Designing a minibinder against rice leucoanthocyanidin dioxygenase 1

The target is the iron- and 2-oxoglutarate-dependent dioxygenase domain of leucoanthocyanidin dioxygenase 1 from Oryza sativa subsp. indica. The site comprises its N-terminal strand, the following loop and a largely hydrophobic sheet face.

Target sequence: LLLQLKINYYPRCPRPDLAVGVEAHTDVSALSFILHNGVPGLQVHHAGSWVTARPEPGTIVVHVGDALEILTNGRYTSVLHRGLVSRDAVRLSWVVFCEP

Starting binder, 94 residues: GQTINEQIISELQIITEKLYRLYFGDDDDDDDEGGAILNLQLNLNDDDDDDDDDDDSDEVKKLKKENKKLAKKFLRNLKKQAKKNGFPIKIILQ

Co-folded model of the target and the binder:
């Protein structure tokens, strides 16, 4: 079992519509646990559109990764997501990747 | 009261702000609000040598270790809460 921690700091951006924080991707992990500082910016691709995952206080976001999709023969599909920057606030996230 | 996860996130935020200033704080006098993005990946499986850069100061090394310790504390709490079925998790599945 491999465990990695990714620390992401996105400073305020004057034109967030012109910048990319983290481009769209899936995680290679089995599961990814995402901690956040309450600033919106995590989007997931669902049914052909990008939906903001609201960062409610006290919550943790869990993503299925590529490894779990393979292990479950597609029963659970890997989450395509991206990270946006914010004009008004620093966005922070800490991702714990759990790999088989 | 404040949950254990909220306490861990608050501590992580403090440590991560310090790390950011150590990496990029020399640019404080630039007034443009578009600063550098920090993306830092650490190995939680106890190999501290793999995470250290030759240029890391003692303080950067310490803050990396503190981040790892808090992430491990989070994982322990997650396992505990999953058994009790009271963990506030937002799951995104397709």

All structures and outcomes here are computed, not measured, with each change judged by its predicted interface. The binder, initially our lead, pairs a strand with target Leu3 to Tyr9 and rests two helices against the sheet. Mutations always refer to the binder.

Design 1. Ala71, in the second helix, packs against target Leu5, while loop residue Phe87 has no consistent contact. What does Ala71Glu/Phe87Tyr do?

Result: The pair is predicted to be severely damaging, leaving no reliable binding pose. Burying a charged glutamate against leucine is a plausible cause.

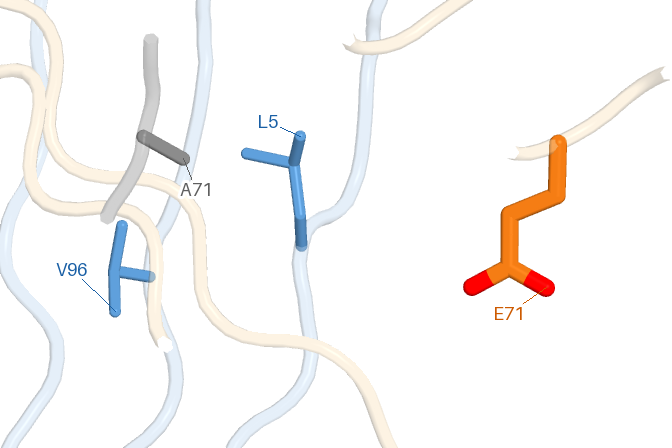
Ala71Glu is overlaid on the lead's pose near target Leu5 and Val96, with the old side chain gray, the new one orange and target residues blue. The close-ups each come from a single predicted structure, whose polar contacts are dashed; some don't hold up in repeat predictions, and the text doesn't count them.

Design 2. Glu6 touches target Gly58, Leu44 grips Leu3 to Leu5, Phe74 sits among Phe33, Leu35, Ile60 and Val96, and Ile89 meets Val62. How does Glu6Met/Leu44Arg/Phe74Tyr/Ile89Pro fare?

Result: Heavy damage is predicted, and the binder cannot be placed with confidence. Arginine's charge and tyrosine's hydroxyl may both suit these oily surroundings poorly.

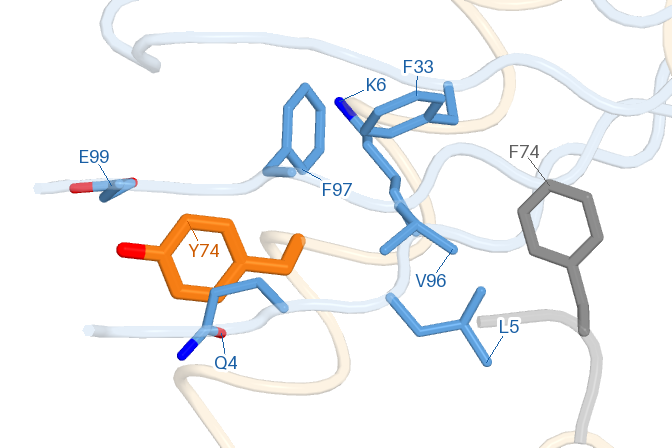
Phe74Tyr is overlaid on the lead's pose near target Leu5, Phe33 and Val96.

Design 3. Ala36 grazes target Tyr9 and Pro11, strand residues Leu38 and Leu42 pair with and pack on Tyr9 and Leu5 respectively, and Asn45 hydrogen-bonds to the target backbone. What follows from Ala36Trp/Leu38His/Leu42Thr/Asn45Leu?

Result: This is predicted to be highly damaging, with no dependable pose. The strand probably suffers from losing two leucines and asparagine's hydrogen-bonding amide together.

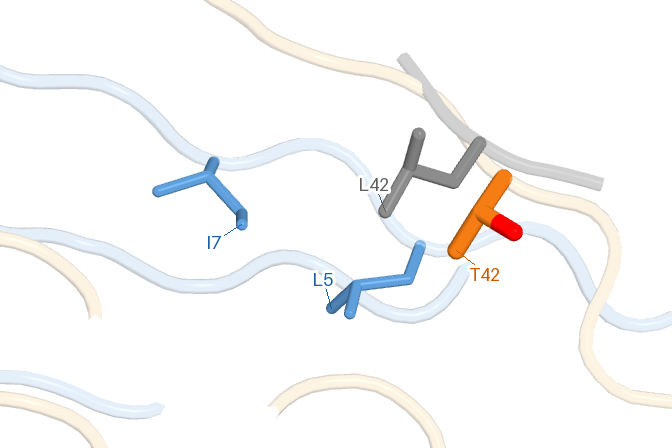
Leu42Thr is shown with target Leu5 and Ile7.

Design 4. Leu38 lies on target Tyr9, Asn39 hydrogen-bonds to Asn8, Leu44 pairs with Leu3, and Leu93 touches Val64. What about Leu38Phe/Asn39Gln/Leu44Ile/Leu93Arg?

Result: The set is predicted to be very damaging, and its placement is uncertain. Three mutations preserve chemical character, so shape may matter along the strand, though the new arginine could also be responsible.

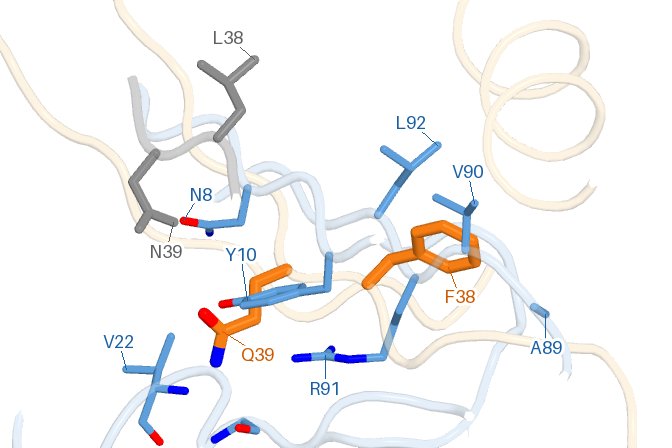
Asn39Gln and Leu38Phe are overlaid on the lead's pose near target Asn8, Tyr10 and Leu92.

Design 5. In the first helix, Ile9 packs on target Leu35 and Glu17 hydrogen-bonds to Tyr9. Asn43 skims target Leu3, and Ile89 meets Val62. What is the effect of Ile9Lys/Glu17Gly/Asn43Ile/Ile89Tyr?

Result: It is predicted to be severely damaging, and no trustworthy pose emerges. Lysine puts charge at a hydrophobic contact, and glycine may loosen the helix.

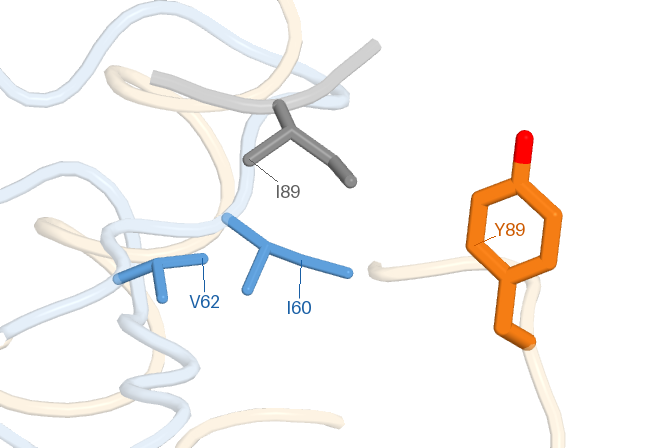
Ile89Tyr is overlaid on the lead's pose beside target Ile60 and Val62.

Design 6. Gln13 and Thr16 lean on target Trp94, with Thr16 hydrogen-bonding to it. Leu38 pairs with target Tyr9, and Ile92 with Val62. How does Gln13Trp/Thr16Tyr/Leu38Val/Ile92Leu compare?

Result: The prediction is strongly damaging, without a credible pose. Two new rings may crowd the space between helix and sheet.

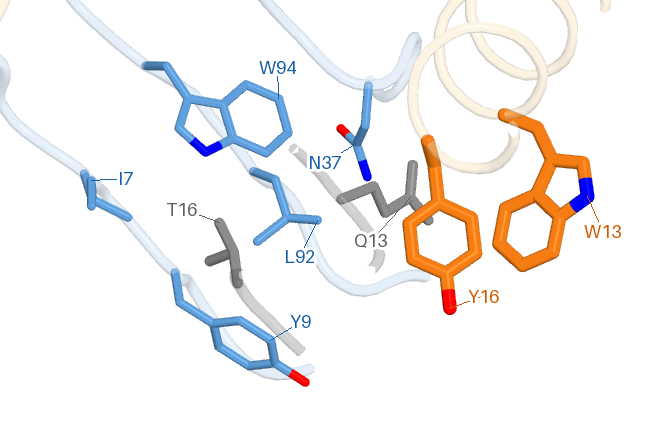
Thr16Tyr and Gln13Trp are overlaid on the lead's pose near target Ile7, Leu92 and Trp94.

Design 7. In the binder's loop, Glu33 brushes target Arg12 and Pro14, and Ala36 brushes Tyr9 and Pro11. What does Glu33Tyr/Ala36Val do?

Result: It is predicted to be highly damaging, leaving the pose unresolved. Such light contacts do not explain the loss.

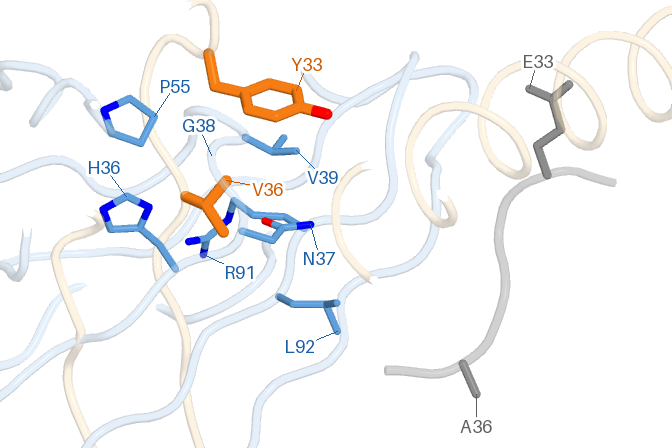
Ala36Val and Glu33Tyr are overlaid on the lead's pose near target His36, Asn37 and Leu92.

Design 8. Asn43 grazes target Leu3, and Asn45 hydrogen-bonds to the backbone of Leu1 and Leu3. What happens with Asn43Tyr/Asn45His?

Result: The pair is predicted to be very damaging. The binder shifts, with Tyr43 pairing with target Ile7 and Tyr9, and His45 reaching Asn8 to Tyr10. Asn45 may help fix the strand's register. The starting binder remains the current lead.

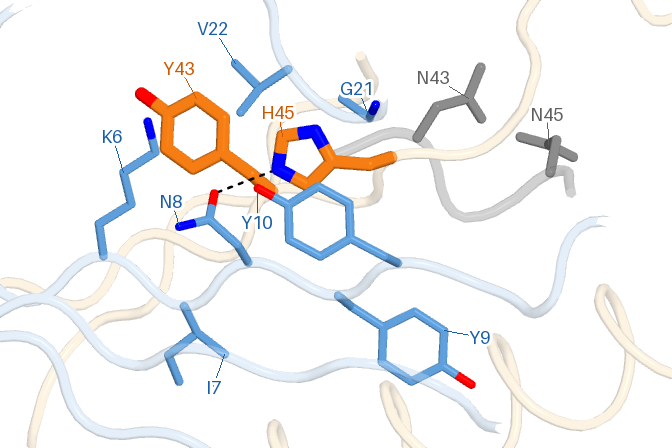
Asn45His and Asn43Tyr are shown near target Lys6 to Tyr10, with the old binder laid onto the variant's pose.

Design 9. Tyr20, in the first helix, packs on target Tyr9, and loop residue Ile89 on Val62. How does Tyr20His/Ile89Leu fare?

Result: This is predicted to be advantageous and becomes the current lead. His20 retains the contact with target Tyr9, Leu89 has no persistent partner, and Asn45 gains packing on target Leu2. These small changes offer no clear explanation.

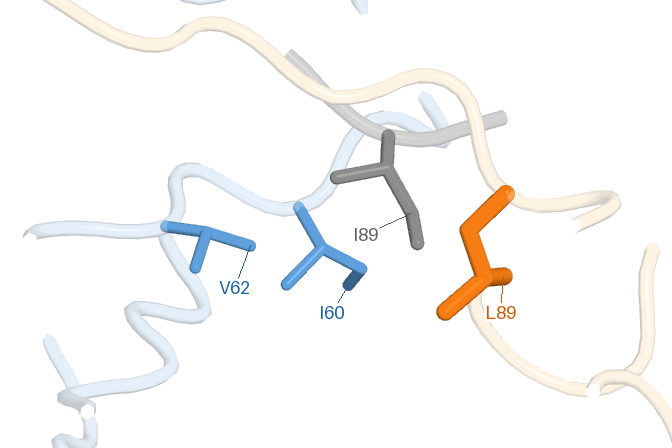
Ile89Leu is shown with target Ile60 and Val62.

Design 10. Loop residue Ile37 covers target Tyr10 and Pro11, while Leu75, in the second helix, touches Leu3 and Val96. What does Ile37Val/Leu75Met bring?

Result: It is predicted to be damaging. The shorter Val37 loses target Pro11, and Met75 trades Leu3 for Phe33. Binder Phe74 loses target Phe33 and Val96, suggesting that methionine disturbs its neighbor's seat.

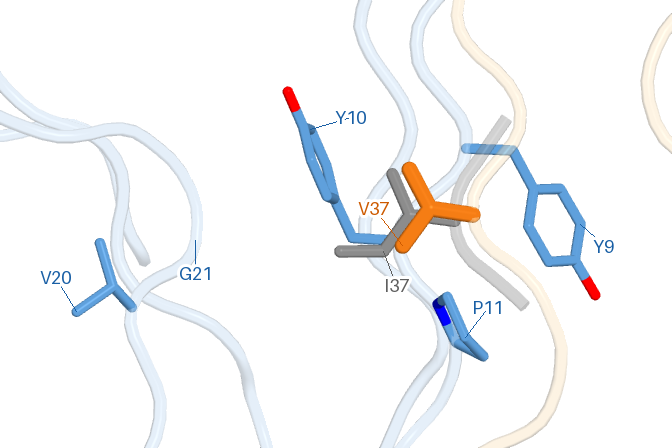
Ile37Val is shown with target Tyr10, Pro11 and Gly21.

Design 11. Gly35 skims target Pro11, Ile37 covers Tyr10 and Pro11, Asn39 hydrogen-bonds to Asn8, and Ile92 now only brushes the region around Val62. What of Gly35Trp/Ile37Val/Asn39Met/Ile92Phe?

Result: The combination is predicted to be damaging. Trp35 packs widely across the target's loop, but Val37 again loses Pro11, Met39 forfeits the hydrogen bond, and Phe92 finds no stable partner. The added packing apparently fails to compensate.

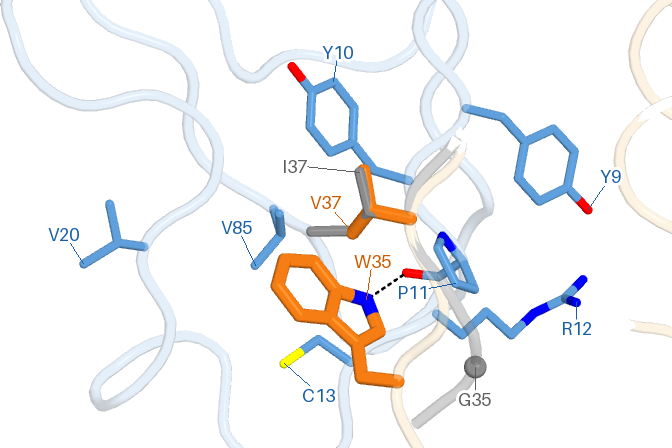
Gly35Trp and Ile37Val are shown with target Tyr10, Pro11, Val20 and Val85.

Design 12. Leu12 touches target Trp94, Gly34 grazes Pro11 and Arg12, Leu42 pairs with Leu5, and Leu78 touches Phe33. How does Leu12Ala/Gly34Ala/Leu42Ile/Leu78Val compare?

Result: It is predicted to be tolerated, about level with the current lead, which stays. Ala12 and Val78 keep their partners, Ala34 reaches target Cys13, and Ile42 adds packing on Leu5. These gains may offset Thr16's lost hydrogen bond to target Trp94.

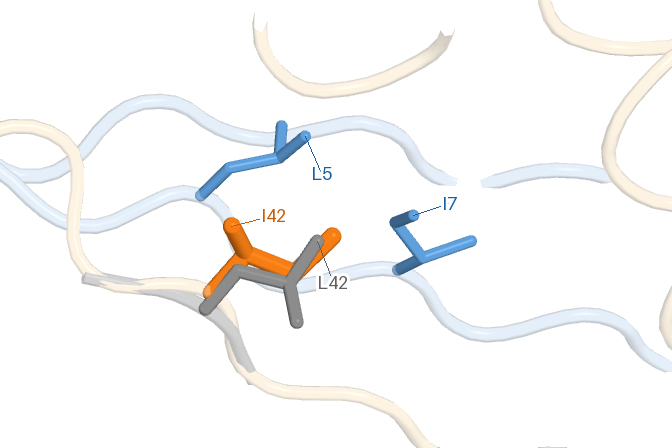
Leu42Ile is shown with target Leu5 and Ile7.

Design 13. His20 rests on target Tyr9 and Glu33 brushes Arg12. In the second helix, Asn67 touches target Ile7 and Leu78 touches Phe33. What does His20Tyr/Glu33Val/Asn67His/Leu78Met do?

Result: The set is predicted to be advantageous and takes over as the current lead, retaining Leu89. Tyr20 and His67 keep their positions' partners, Val33 packs on target Pro14, and Met78 loses regular contact. Valine's nonpolar fit against proline may contribute, but no single mutation can be credited.

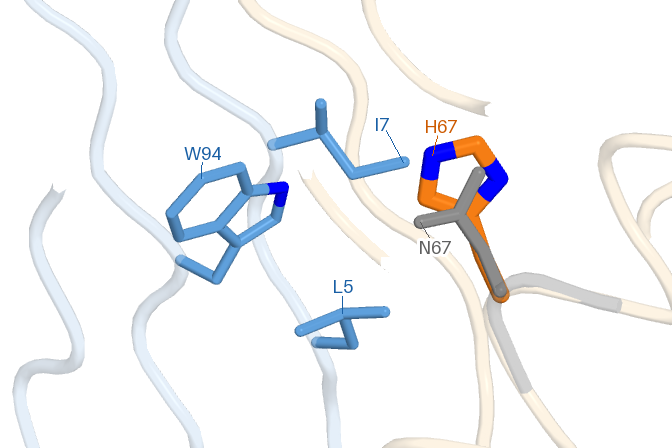
Asn67His is shown with target Leu5, Ile7 and Trp94.

Design 14. Asp32 forms a salt bridge with target Arg12, Leu40 and His67 pack on Ile7, and Phe87 has no regular partner. What follows from Asp32Gly/Leu40Ile/His67Phe/Phe87Leu?

Result: A damaging effect is predicted. Ile40 preserves its contacts and Phe67 adds target Leu5 and Trp94, but Gly32 swaps the salt bridge for a backbone hydrogen bond. That loss, or Thr16's lost packing on target Trp94, may outweigh the gains.

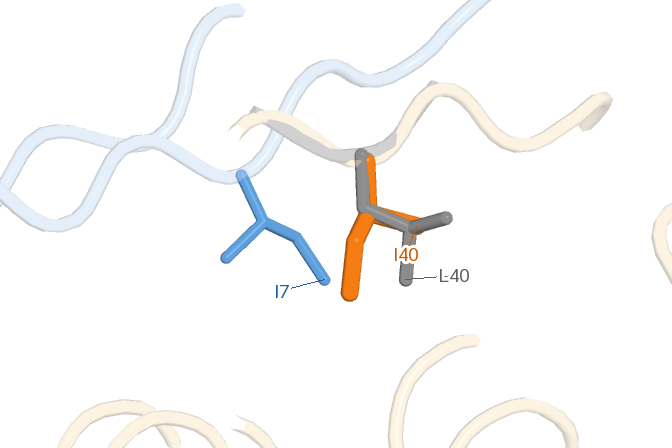
Leu40Ile is shown with target Ile7.

Design 15. Leu12 and Gln13 pack on target Trp94, Gln13 also on Leu92, and Leu44 on Leu3 to Leu5. Leu93 now lacks a partner. How does Leu12Ile/Gln13Ala/Leu44Ile/Leu93Glu fare?

Result: It is predicted to be severely damaging. Ile12 and Ile44 keep their contacts, but Ala13 merely skims target Leu92, and Thr16 leaves Trp94. The first helix probably sits less well.

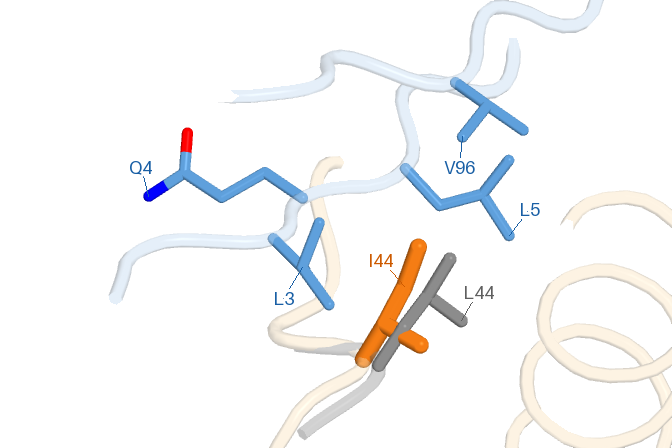
Leu44Ile is shown with target Leu3, Gln4, Leu5 and Val96.

Design 16. Leu19 grazes target Ile7, Ala36 grazes Tyr9 and Pro11, Leu38 pairs with Tyr9, and Leu93 has no lasting contact. What about Leu19Phe/Ala36Lys/Leu38Glu/Leu93Lys?

Result: These mutations are predicted to be damaging. Lys93 reaches target Val61, but Phe19 and Lys36 disengage, Glu38 loses its backbone pairing, and Asn39 loses its hydrogen bond to target Asn8. This end of the strand appears to fray.

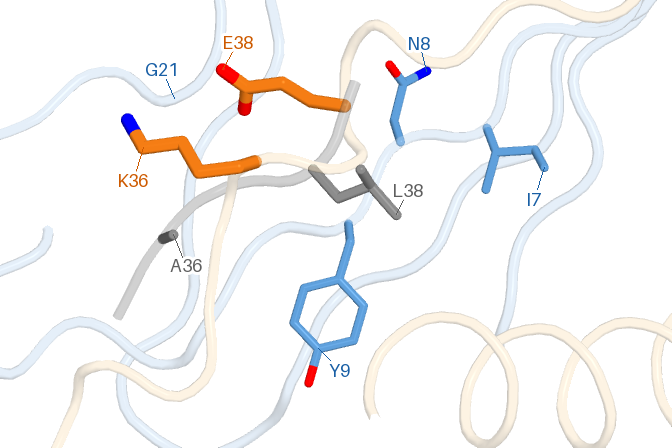
Leu38Glu and Ala36Lys are shown with target Ile7, Asn8, Tyr9 and Gly21.

The best overall is Design 13, with a confident predicted interface far better than the starting one. Its net mutations are Glu33Val/Asn67His/Leu78Met/Ile89Leu.

Final sequence: GQTINEQIISELQIITEKLYRLYFGDDDDDDDVGGAILNLQLNLNDDDDDDDDDDDSDEVKKLKKEHKKLAKKFLRNMKKQAKKNGFPLKIILQ

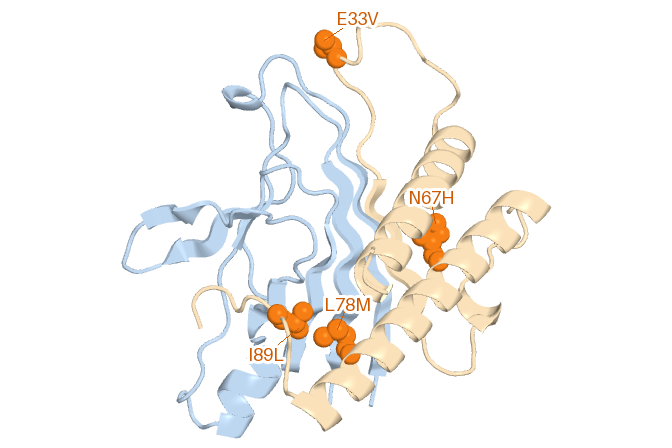
The final complex shows the target in pale blue, the binder in pale orange and side chains that differ from the start as orange spheres.

What does this target want? Every design combines mutations, so preferences at individual positions are inferences. The predictions favor a binder strand paired with target Leu3 to Tyr9, with leucines at 38, 40 and 44, leucine or isoleucine at 42, and hydrogen-bonding asparagines at 39 and 45. On the sheet, they favor Gln13 and Thr16 against target Trp94, and nonpolar Ile9, Ala71, Phe74 and Leu75 over the hydrophobic patch. Beside the target's loop, they favor acidic Asp32 for Arg12, a compact Val33 for Pro14, and Ile37 for Tyr10. They disfavor charge at hydrophobic contacts, large rings at 13 and 16, and extra bulk at 36. Added packing that comes with lost hydrogen bonds or a lost salt bridge brings no predicted gain.